The target is the bacterial ribonuclease VapC.

Target sequence: MALRLSLDTSFLIDLQRERLKSERDGPAHRFLRRHADAELFLSTVALGEFAEGFADTEDAIVRAVREQHTLVAIDEATALTYAGILRRLRRSGRLIGTNDLWIGVSSLTHGLAVVTANPEHFRRIDGLHVIAHREQGP

Starting minibinder sequence: MELEEALEELYDEMKEAYREALEEVVESEDPSSDKVYEVYLAFRKEFLERAKERGLPVARNGGSYLSVYALDDLVDYVEKLR

The two are predicted to dock like this:
Amino acid sequence: MALRLSLDTSFLIDLQRERLKSERDGPAHRFLRRHADAELFLSTVALGEFAEGFADTEDAIVRAVREQHTLVAIDEATALTYAGILRRLRRSGRLIGTNDLWIGVSSLTHGLAVVTANPEHFRRIDGLHVIAHREQGP
Amino acid sequence: MELEEALEELYDEMKEAYREALEEVVESEDPSSDKVYEVYLAFRKEFLERAKERGLPVARNGGSYLSVYALDDLVDYVEKLR
């Protein structure tokens, strides 16, 4: 059964770093090869974080990343779910970064698993399926 | 045959033409990242059409598989222009 994967900014950065260093057997590449038929999604927040690293947001690499993934926007359900989860995290002293929370909640409300180098904070979001690509075996 | 292996065979059949087209742009009189990107889009379209003809289940946008092969070559050739 094919997975539907929301790629976190940290995953995109890992993948791009592997490409630029010609390390095509790195954890991000191995993960994608292992899930060859996976459908890839990208939060518009993660897109913004990734694109910020380029001098021009119309860079061919940024455009290719946009086209290779199904974009996930913040809809009303995501916004309201975000508010509830943020309130709970604040009350319990377990805050996570604002952008990570948006990425995680948009993944949750769209039924997507999030793939990340930083699973600890995403795992604070109840019900979210979190995959740590750096922790996958050979 | 496993899906990953079947997709790899398809890419192997197409990759030399893809890389030749990318190289032609980079070595042309008027190279640009836009032209490199257009070669990638044409490759992606053809790859998906051939995968569909073979009954290979691939996500609409090429999914995970194209991300580690076709996009890798795109990045390589765009970087040559920087």
């Amino acid at each position: 059964m094919a997975l539907r994967l929301s790629l976190d900014t940290s995953f995109l950065i890992d993948l791009q770093r592997e490409r630029l260093k010609s390390e095509r057997d790195g954890p991000a590449h191995r993960f994608l090869r292992r899930h060859a038929d996976a459908e890839l999604f990208l939060s518009t927040v993660a897109l913004g974080e990734f694109a910020e690293g380029f001098a021009d947001t119309e860079d061919a690499i940024v455009r290719a990343v946009r086209e290779q993934h199904t974009l996930v926007a913040i809809d009303e359900a995501t916004a309201l779910t975000y508010a509830g989860i943020l309130r709970r995290l604040r009350r319990s002293g377990r805050l996570i970064g604002t952008n990570d929370l948006w990425i995680g909640v948009s993944s949750l409300t769209h039924g997507l698993a999030v793939v990340t180098a930083n699973p600890e904070h995403f795992r604070r979001i109840d019900g979210l399926h979190v995959i740590a690509h750096r922790e996958q075996g050979p | 045959m496993e899906l990953e292996e079947a997709l790899e065979e398809l890419y192997d059949e197409m990759k030399e033409a893809y890389r030749e087209a990318l190289e032609e742009v980079v070595e042309s009189e008027d190279p640009s990242s836009d032209k490199v990107y257009e070669v990638y889009l044409a490759f992606r379209k053809e790859f998906l059409e051939r995968a569909k003809e073979r009954g290979l289940p691939v996500a609409r946008n090429g999914g995970s598989y194209l991300s580690v092969y076709a996009l890798d070559d795109l990045v390589d050739y765009v970087e040559k222009l920087r």

Every complex described here is a computer model, and every binding outcome is a prediction drawn from such models rather than a measurement.

The first mutant of the binder is L71->V/D72->Y. In its third helix, L71 rests against target R19, while D72 forms salt bridges with target R19 and R24 and a hydrogen bond with H29. The pair is predicted to be deleterious. Valine only grazes target Q68, and tyrosine lies against R19 without replacing the polar links, so lost reach and lost charge may both matter.

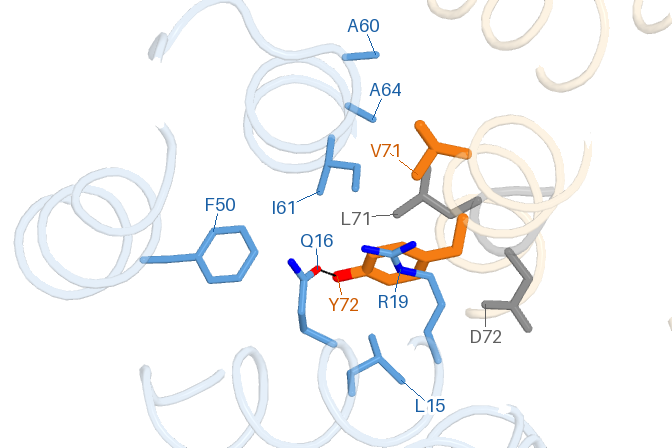
L71->V/D72->Y near target L15, R19 and I61, with old side chains in gray, new ones in orange and target residues in blue. In every panel, a dashed line is a polar contact in that particular model; the text counts only contacts that most of the models share.

S64->Y/D72->E lengthens the same acid and replaces a serine that hydrogen-bonds to the target backbone at L32, H35 and A38. This mutant ranks lower than the starting design. Y64 lies on target L32, R33 and A36 without those bonds, and E72 retains only R24. The ring may be too bulky for a site so close to the target backbone.

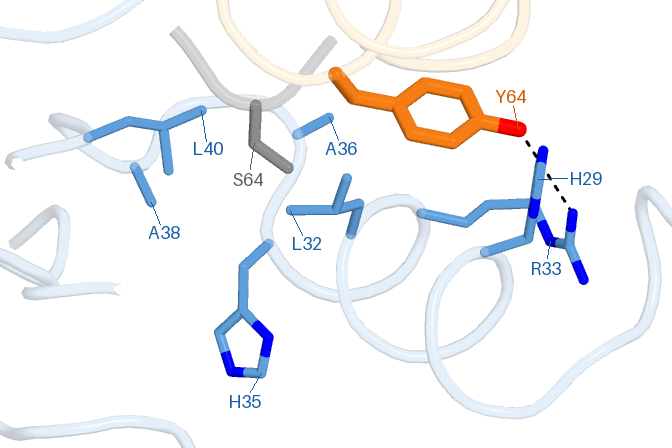
S64->Y beside target L32, R33, H35 and A36.

In S33->L/G63->T/R82->Y, the original serine grazes target A60, the glycine backbone bonds to target Q68, and the terminal arginine pairs with target D59. Predicted affinity falls. L33 adds little, T63 has no stable contact, and Y82 offers D59 only a hydrogen bond. Weakened polar links at two sites could explain the drop.

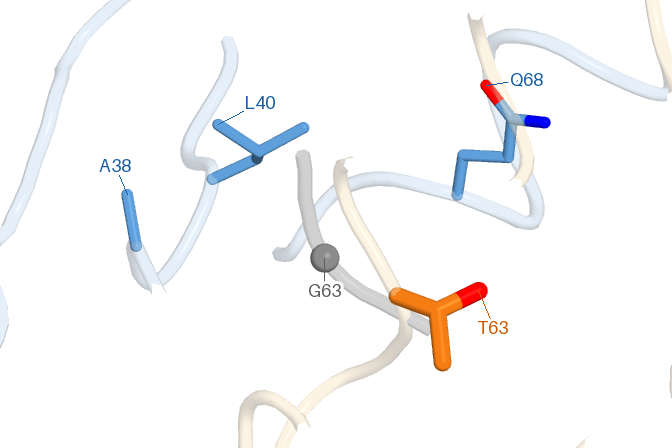
G63->T near target A38, L40 and Q68.

L41->I/A59->P alters a second-helix leucine with no lasting target contact and a loop alanine that touches target E39. The mutations are predicted to stabilize the complex, and this becomes the running best. I41 reaches target E67, while P59 contacts both D37 and E39. Proline may also stiffen the loop, although either mutation could supply the gain.

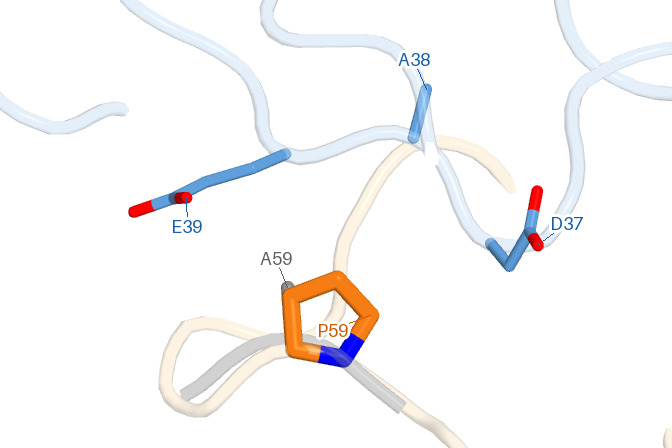
A59->P alongside target D37, A38 and E39.

Next comes G62->F/S67->F. The loop glycine skims target Q68, and the serine backbone bonds to target R19. The mutant is predicted to diminish binding. F62 finds target D37, but F67 loses the R19 bond, and binder L3 and E4 give up contacts. Accommodating two large rings probably shifts the binder.

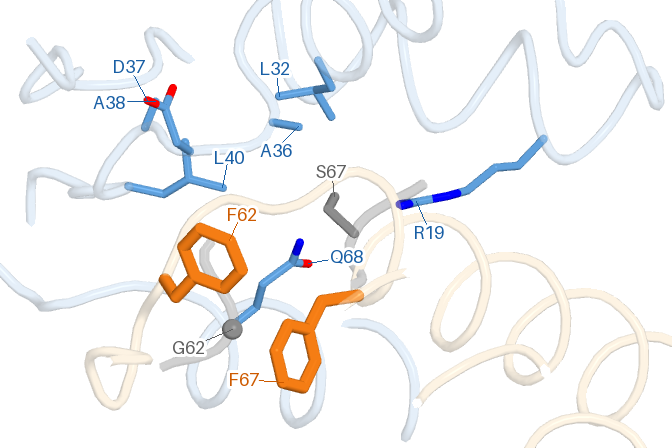
G62->F/S67->F among target R19, L32, D37 and Q68.

D34->P/D72->E changes two acids: D34, in the second helix, pairs with target R63, and D72 with target R19 and R24. Predicted affinity falls sharply. E72 still touches R19, R24 and H29, whereas P34 hardly meets R63. Suspicion therefore falls on position 34, where proline removes a salt bridge and may distort the helix.

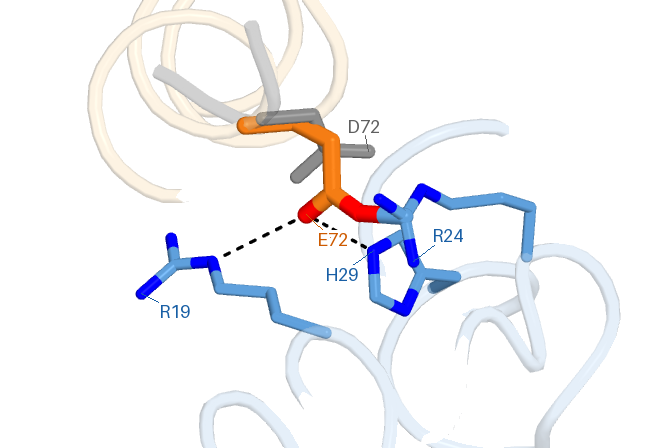
D72->E facing target R19, R24 and H29.

S33->Q/S64->P replaces one serine that brushes target A60 and another that bonds to the target backbone at L32, H35 and A36. It ranks higher and takes over as the running best. Q33 is long enough to hydrogen-bond to the A60 backbone, and P64 nestles against target L32, H35, A36, A38 and L40. Proline suits the start of a helix, and its snug fit may compensate for serine's bonds.

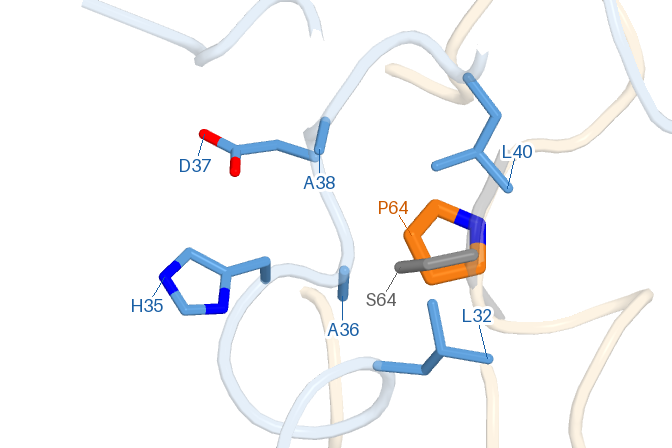
S64->P against target L32, H35, A36, A38 and L40.

G63->N/D72->L/D73->E involves a glycine lightly touching target A38, L40 and Q68, the aspartate that bridges target R19 and R24, and a neighbor with no persistent contact. The combination is predicted to destabilize the complex. N63 and E73 add little, L72 merely rests on R24, and binder D76 loses its own R24 salt bridge. That arginine is probably left short of acidic partners.

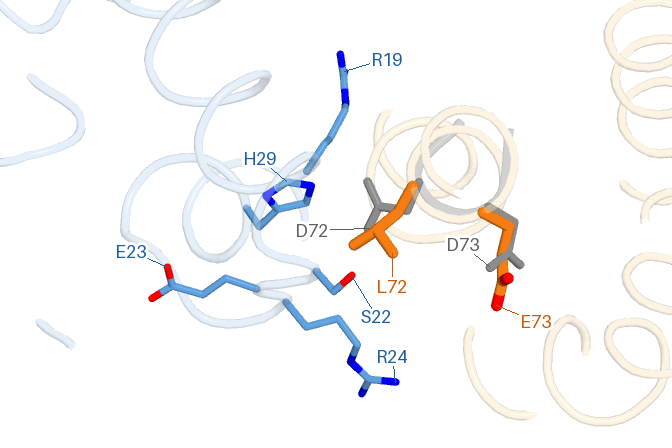
D72->L/D73->E near target R19, R24 and H29.

G63->N/D72->L repeats two of those mutations while keeping D73. It too ranks below the running best, so D73->E is not needed for a loss. The N63 backbone bonds to target Q68 and L72 touches both arginines, but the salt bridges from binder positions 72 and 76 again disappear, a plausible shared cause.

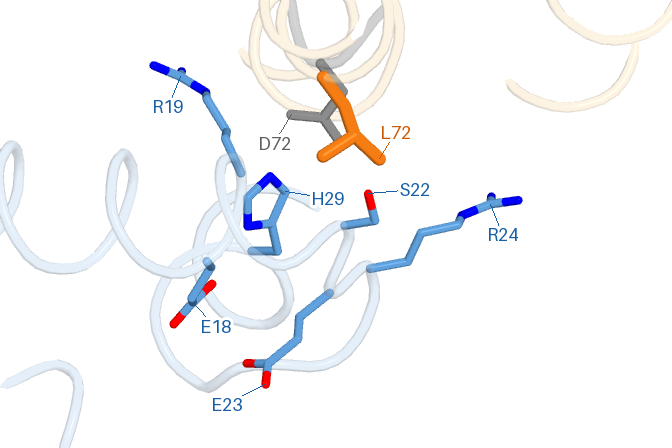
D72->L beside target R19, R24 and H29.

L3->V/R82->Q acts at both ends of the binder, where L3 leans on target A36 and D37 and R82 pairs with target D59. The predicted effect is deleterious. The shorter valine loses its hold, and neutral glutamine scarcely reaches D59, so either end could be responsible.

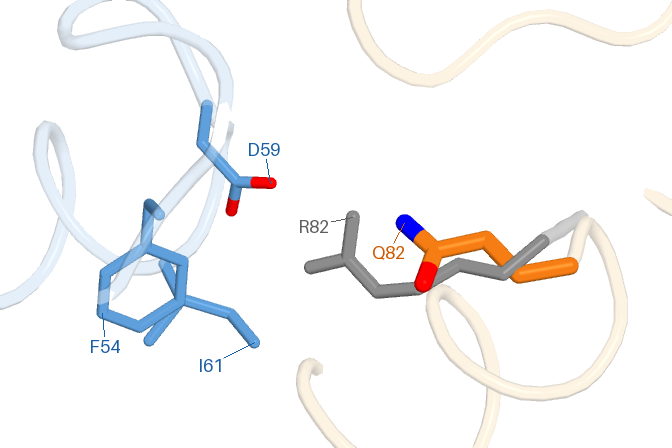
R82->Q near target F54, D59 and I61.

In I41->R/R44->Q, both original residues contact target E67, with R44 supplying a salt bridge. The mutant is predicted to be neutral and is not retained. R41 takes over the salt bridge and Q44 hydrogen-bonds to E67, suggesting that the positive charge can sit on either helical turn.

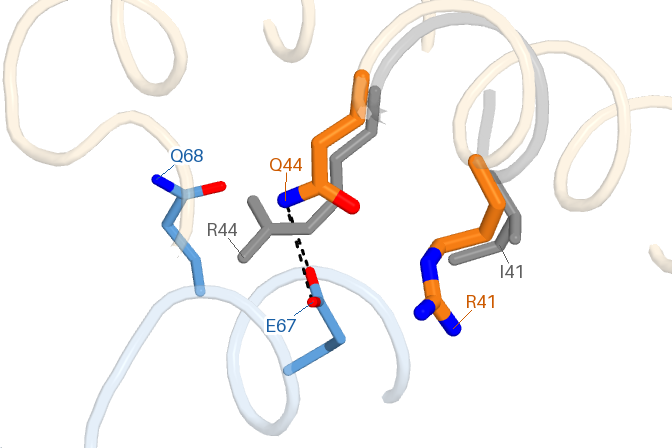
I41->R/R44->Q facing target E67 and Q68.

P59->A/S67->K restores the loop alanine in place of a proline touching target D37 and A38, and replaces a serine bonded to target R19 through both backbone and side chain. Predicted affinity drops. A59 makes only glancing contact. K67 reaches target L15, L32, Q68 and H69 but keeps only the backbone bond to R19. Its added contacts may not repay a looser loop and a positive charge near arginine.

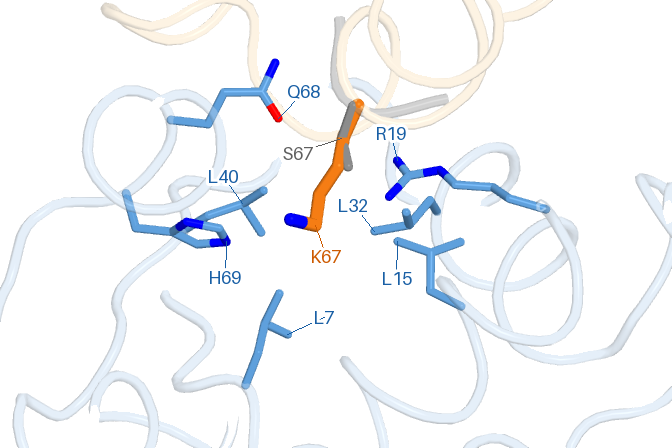
S67->K among target L15, R19, L32, Q68 and H69.

R44->H/V75->A removes the arginine paired with target E67 and trims a valine lying on target R19 and I61. The ranking is essentially unchanged, and the running best stays. H44 hardly contacts E67, and A75 keeps only R19, but binder L74 now meets I61, perhaps compensating. The E67 salt bridge appears dispensable here.

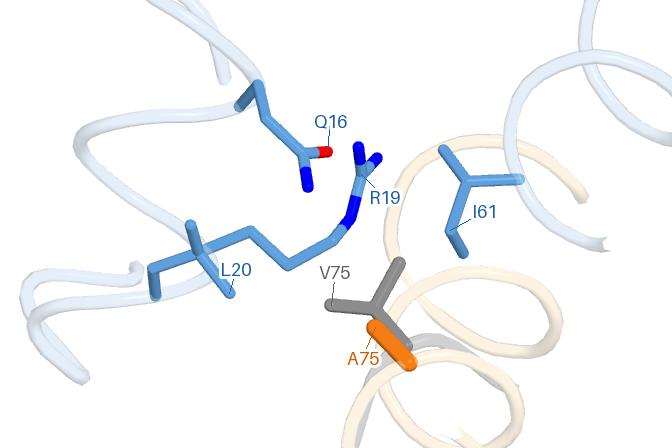
V75->A near target R19, L20 and I61.

E38->V/L71->M/D72->P changes a glutamate grazing target R63, the leucine on target R19, and the aspartate linked to target R19, R24 and H29. It is predicted to boost binding and becomes the running best. V38 has no lasting contact, but flexible M71 spans target R19, A64 and Q68, a possible source of the gain. P72 rests on R24, which pairs with binder D73 and D76. An acid at 72 thus seems optional when neighbors serve that arginine.

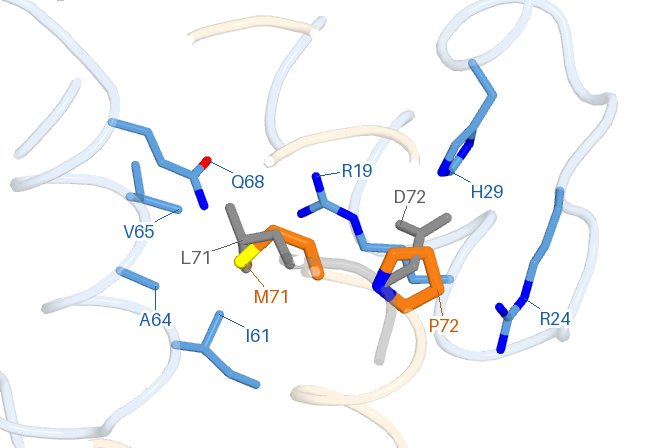
L71->M/D72->P among target R19, R24, A64 and Q68.

M71->Y/P72->Q replaces that methionine, spread across target R19, A64 and Q68, and the proline on target R24. The mutant ranks far lower. Its binding arrangement cannot be modeled with confidence, so contacts offer no explanation, though a rigid tyrosine might fit poorly where methionine can bend.

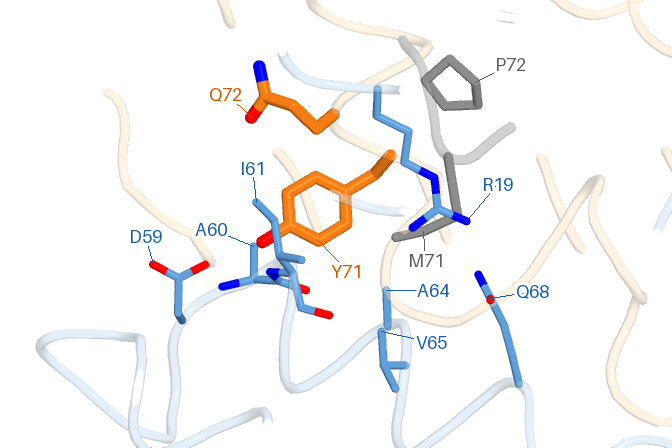
M71->Y/P72->Q laid onto the earlier design's pose, near target R19, I61, A64 and Q68.

D34->S/S67->A takes away the acid paired with target R63 and the hydroxyl bonded to target R19. It is predicted to be strongly deleterious. S34 only brushes R63, and A67 retains just the backbone bond. Both D34 replacements accompany large losses, which points to its salt bridge, although neither is tested alone.

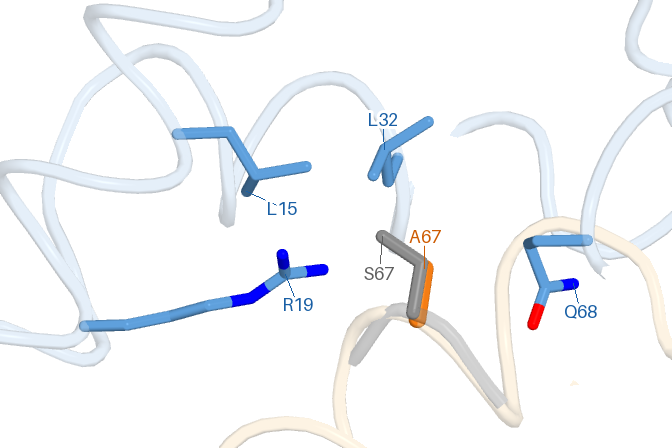
S67->A near target L15, R19, L32 and Q68.

In Q33->Y/Y37->E/D73->E, the glutamine bonds to target D59 and A60, the tyrosine covers target A60, R63 and A64, and the aspartate pairs with target R24. Binding is predicted to weaken. Y33 and E73 largely disengage. E37 gains a salt bridge to R63 but sits near the negative target E67, probably a poor exchange for the ring's broad contact.

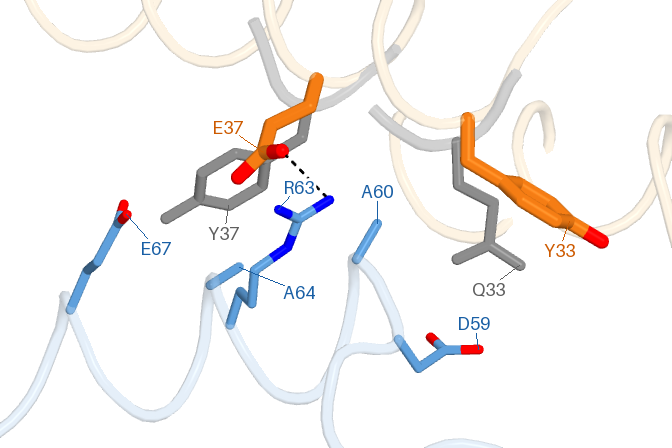
Q33->Y/Y37->E near target D59, A60, R63, A64 and E67.

P64->S/M71->F returns serine to the site against target A36, A38 and L40, and puts a ring where methionine meets target R19, A64 and Q68. The pair is predicted to destabilize the complex severely. S64 recovers its bonds to the target backbone and F71 adds target V65, so the local contacts do not explain the size of the loss. Reduced helix rigidity or aromatic crowding might contribute.

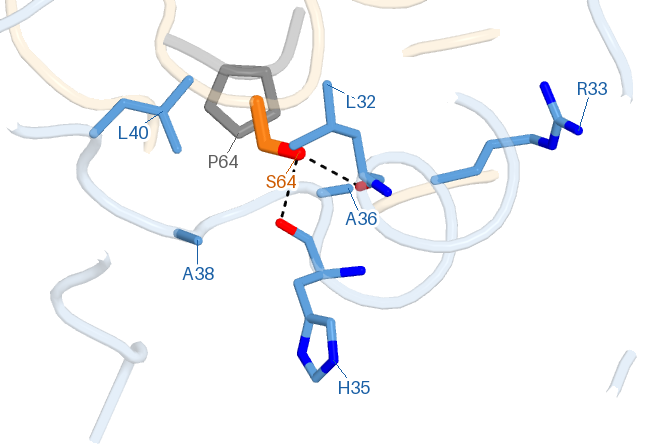
P64->S beside target L32, H35, A36 and A38.

E4->M/R82->E replaces a first-helix glutamate resting on target R33 and reverses the charge paired with target D59. Predicted affinity plummets. M4 keeps R33 and adds target A36, while E82 loses contact altogether. Repulsion from D59 is a likely contributor, and removing the acid near R33 may also hurt.

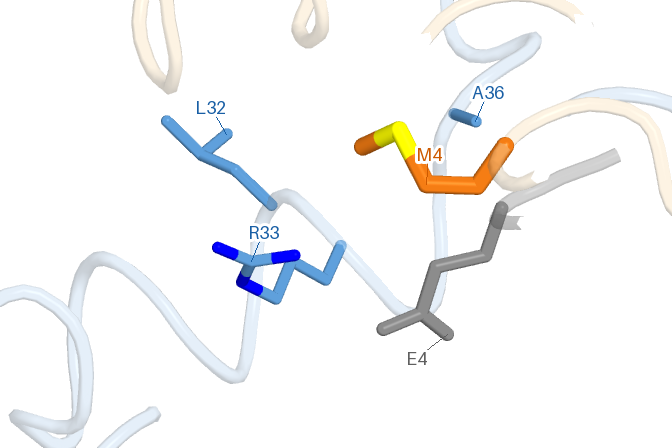
E4->M near target L32, R33 and A36.

The best design overall carries S33->Q/E38->V/L41->I/A59->P/S64->P/L71->M/D72->P. It ranks far above the start, and its interface is modeled with confidence.

Final sequence: MELEEALEELYDEMKEAYREALEEVVESEDPSQDKVYVVYIAFRKEFLERAKERGLPVPRNGGPYLSVYAMPDLVDYVEKLR

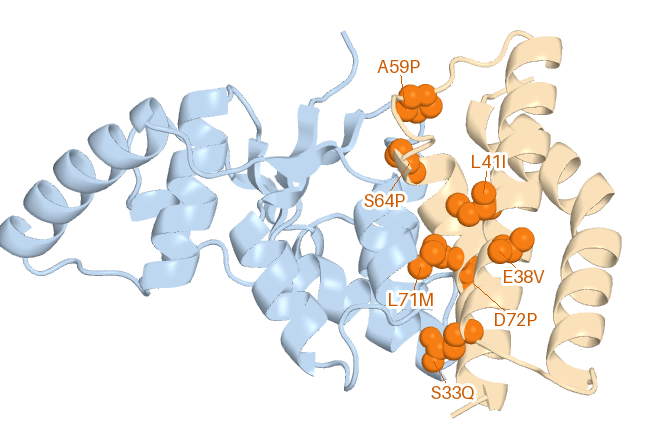
The final complex, with the target in pale blue, the binder in pale orange and side chains that differ from the start as orange spheres.

The predictions favor a binder that matches this target's exposed charges: D34 for target R63, R82 for target D59, and D73 and D76 for target R24. They also favor modestly sized polar partners, with Q33 bonding to target D59 and A60 and S67 to target R19. Close packing comes from binder P59 on target D37, P64 on target A36, A38 and L40, Y37 across target A60, R63 and A64, and flexible M71 between target R19, A64 and Q68. Binder positions 41, 44 and 75 appear more tolerant.

The models argue against losing the charges at binder positions 34 and 82, enlarging G63, placing aromatic rings at 64, 67 or 71, or leaving target R24 without acidic partners. Since the mutations come in groups, these preferences are inferences, best supported where several mutants agree.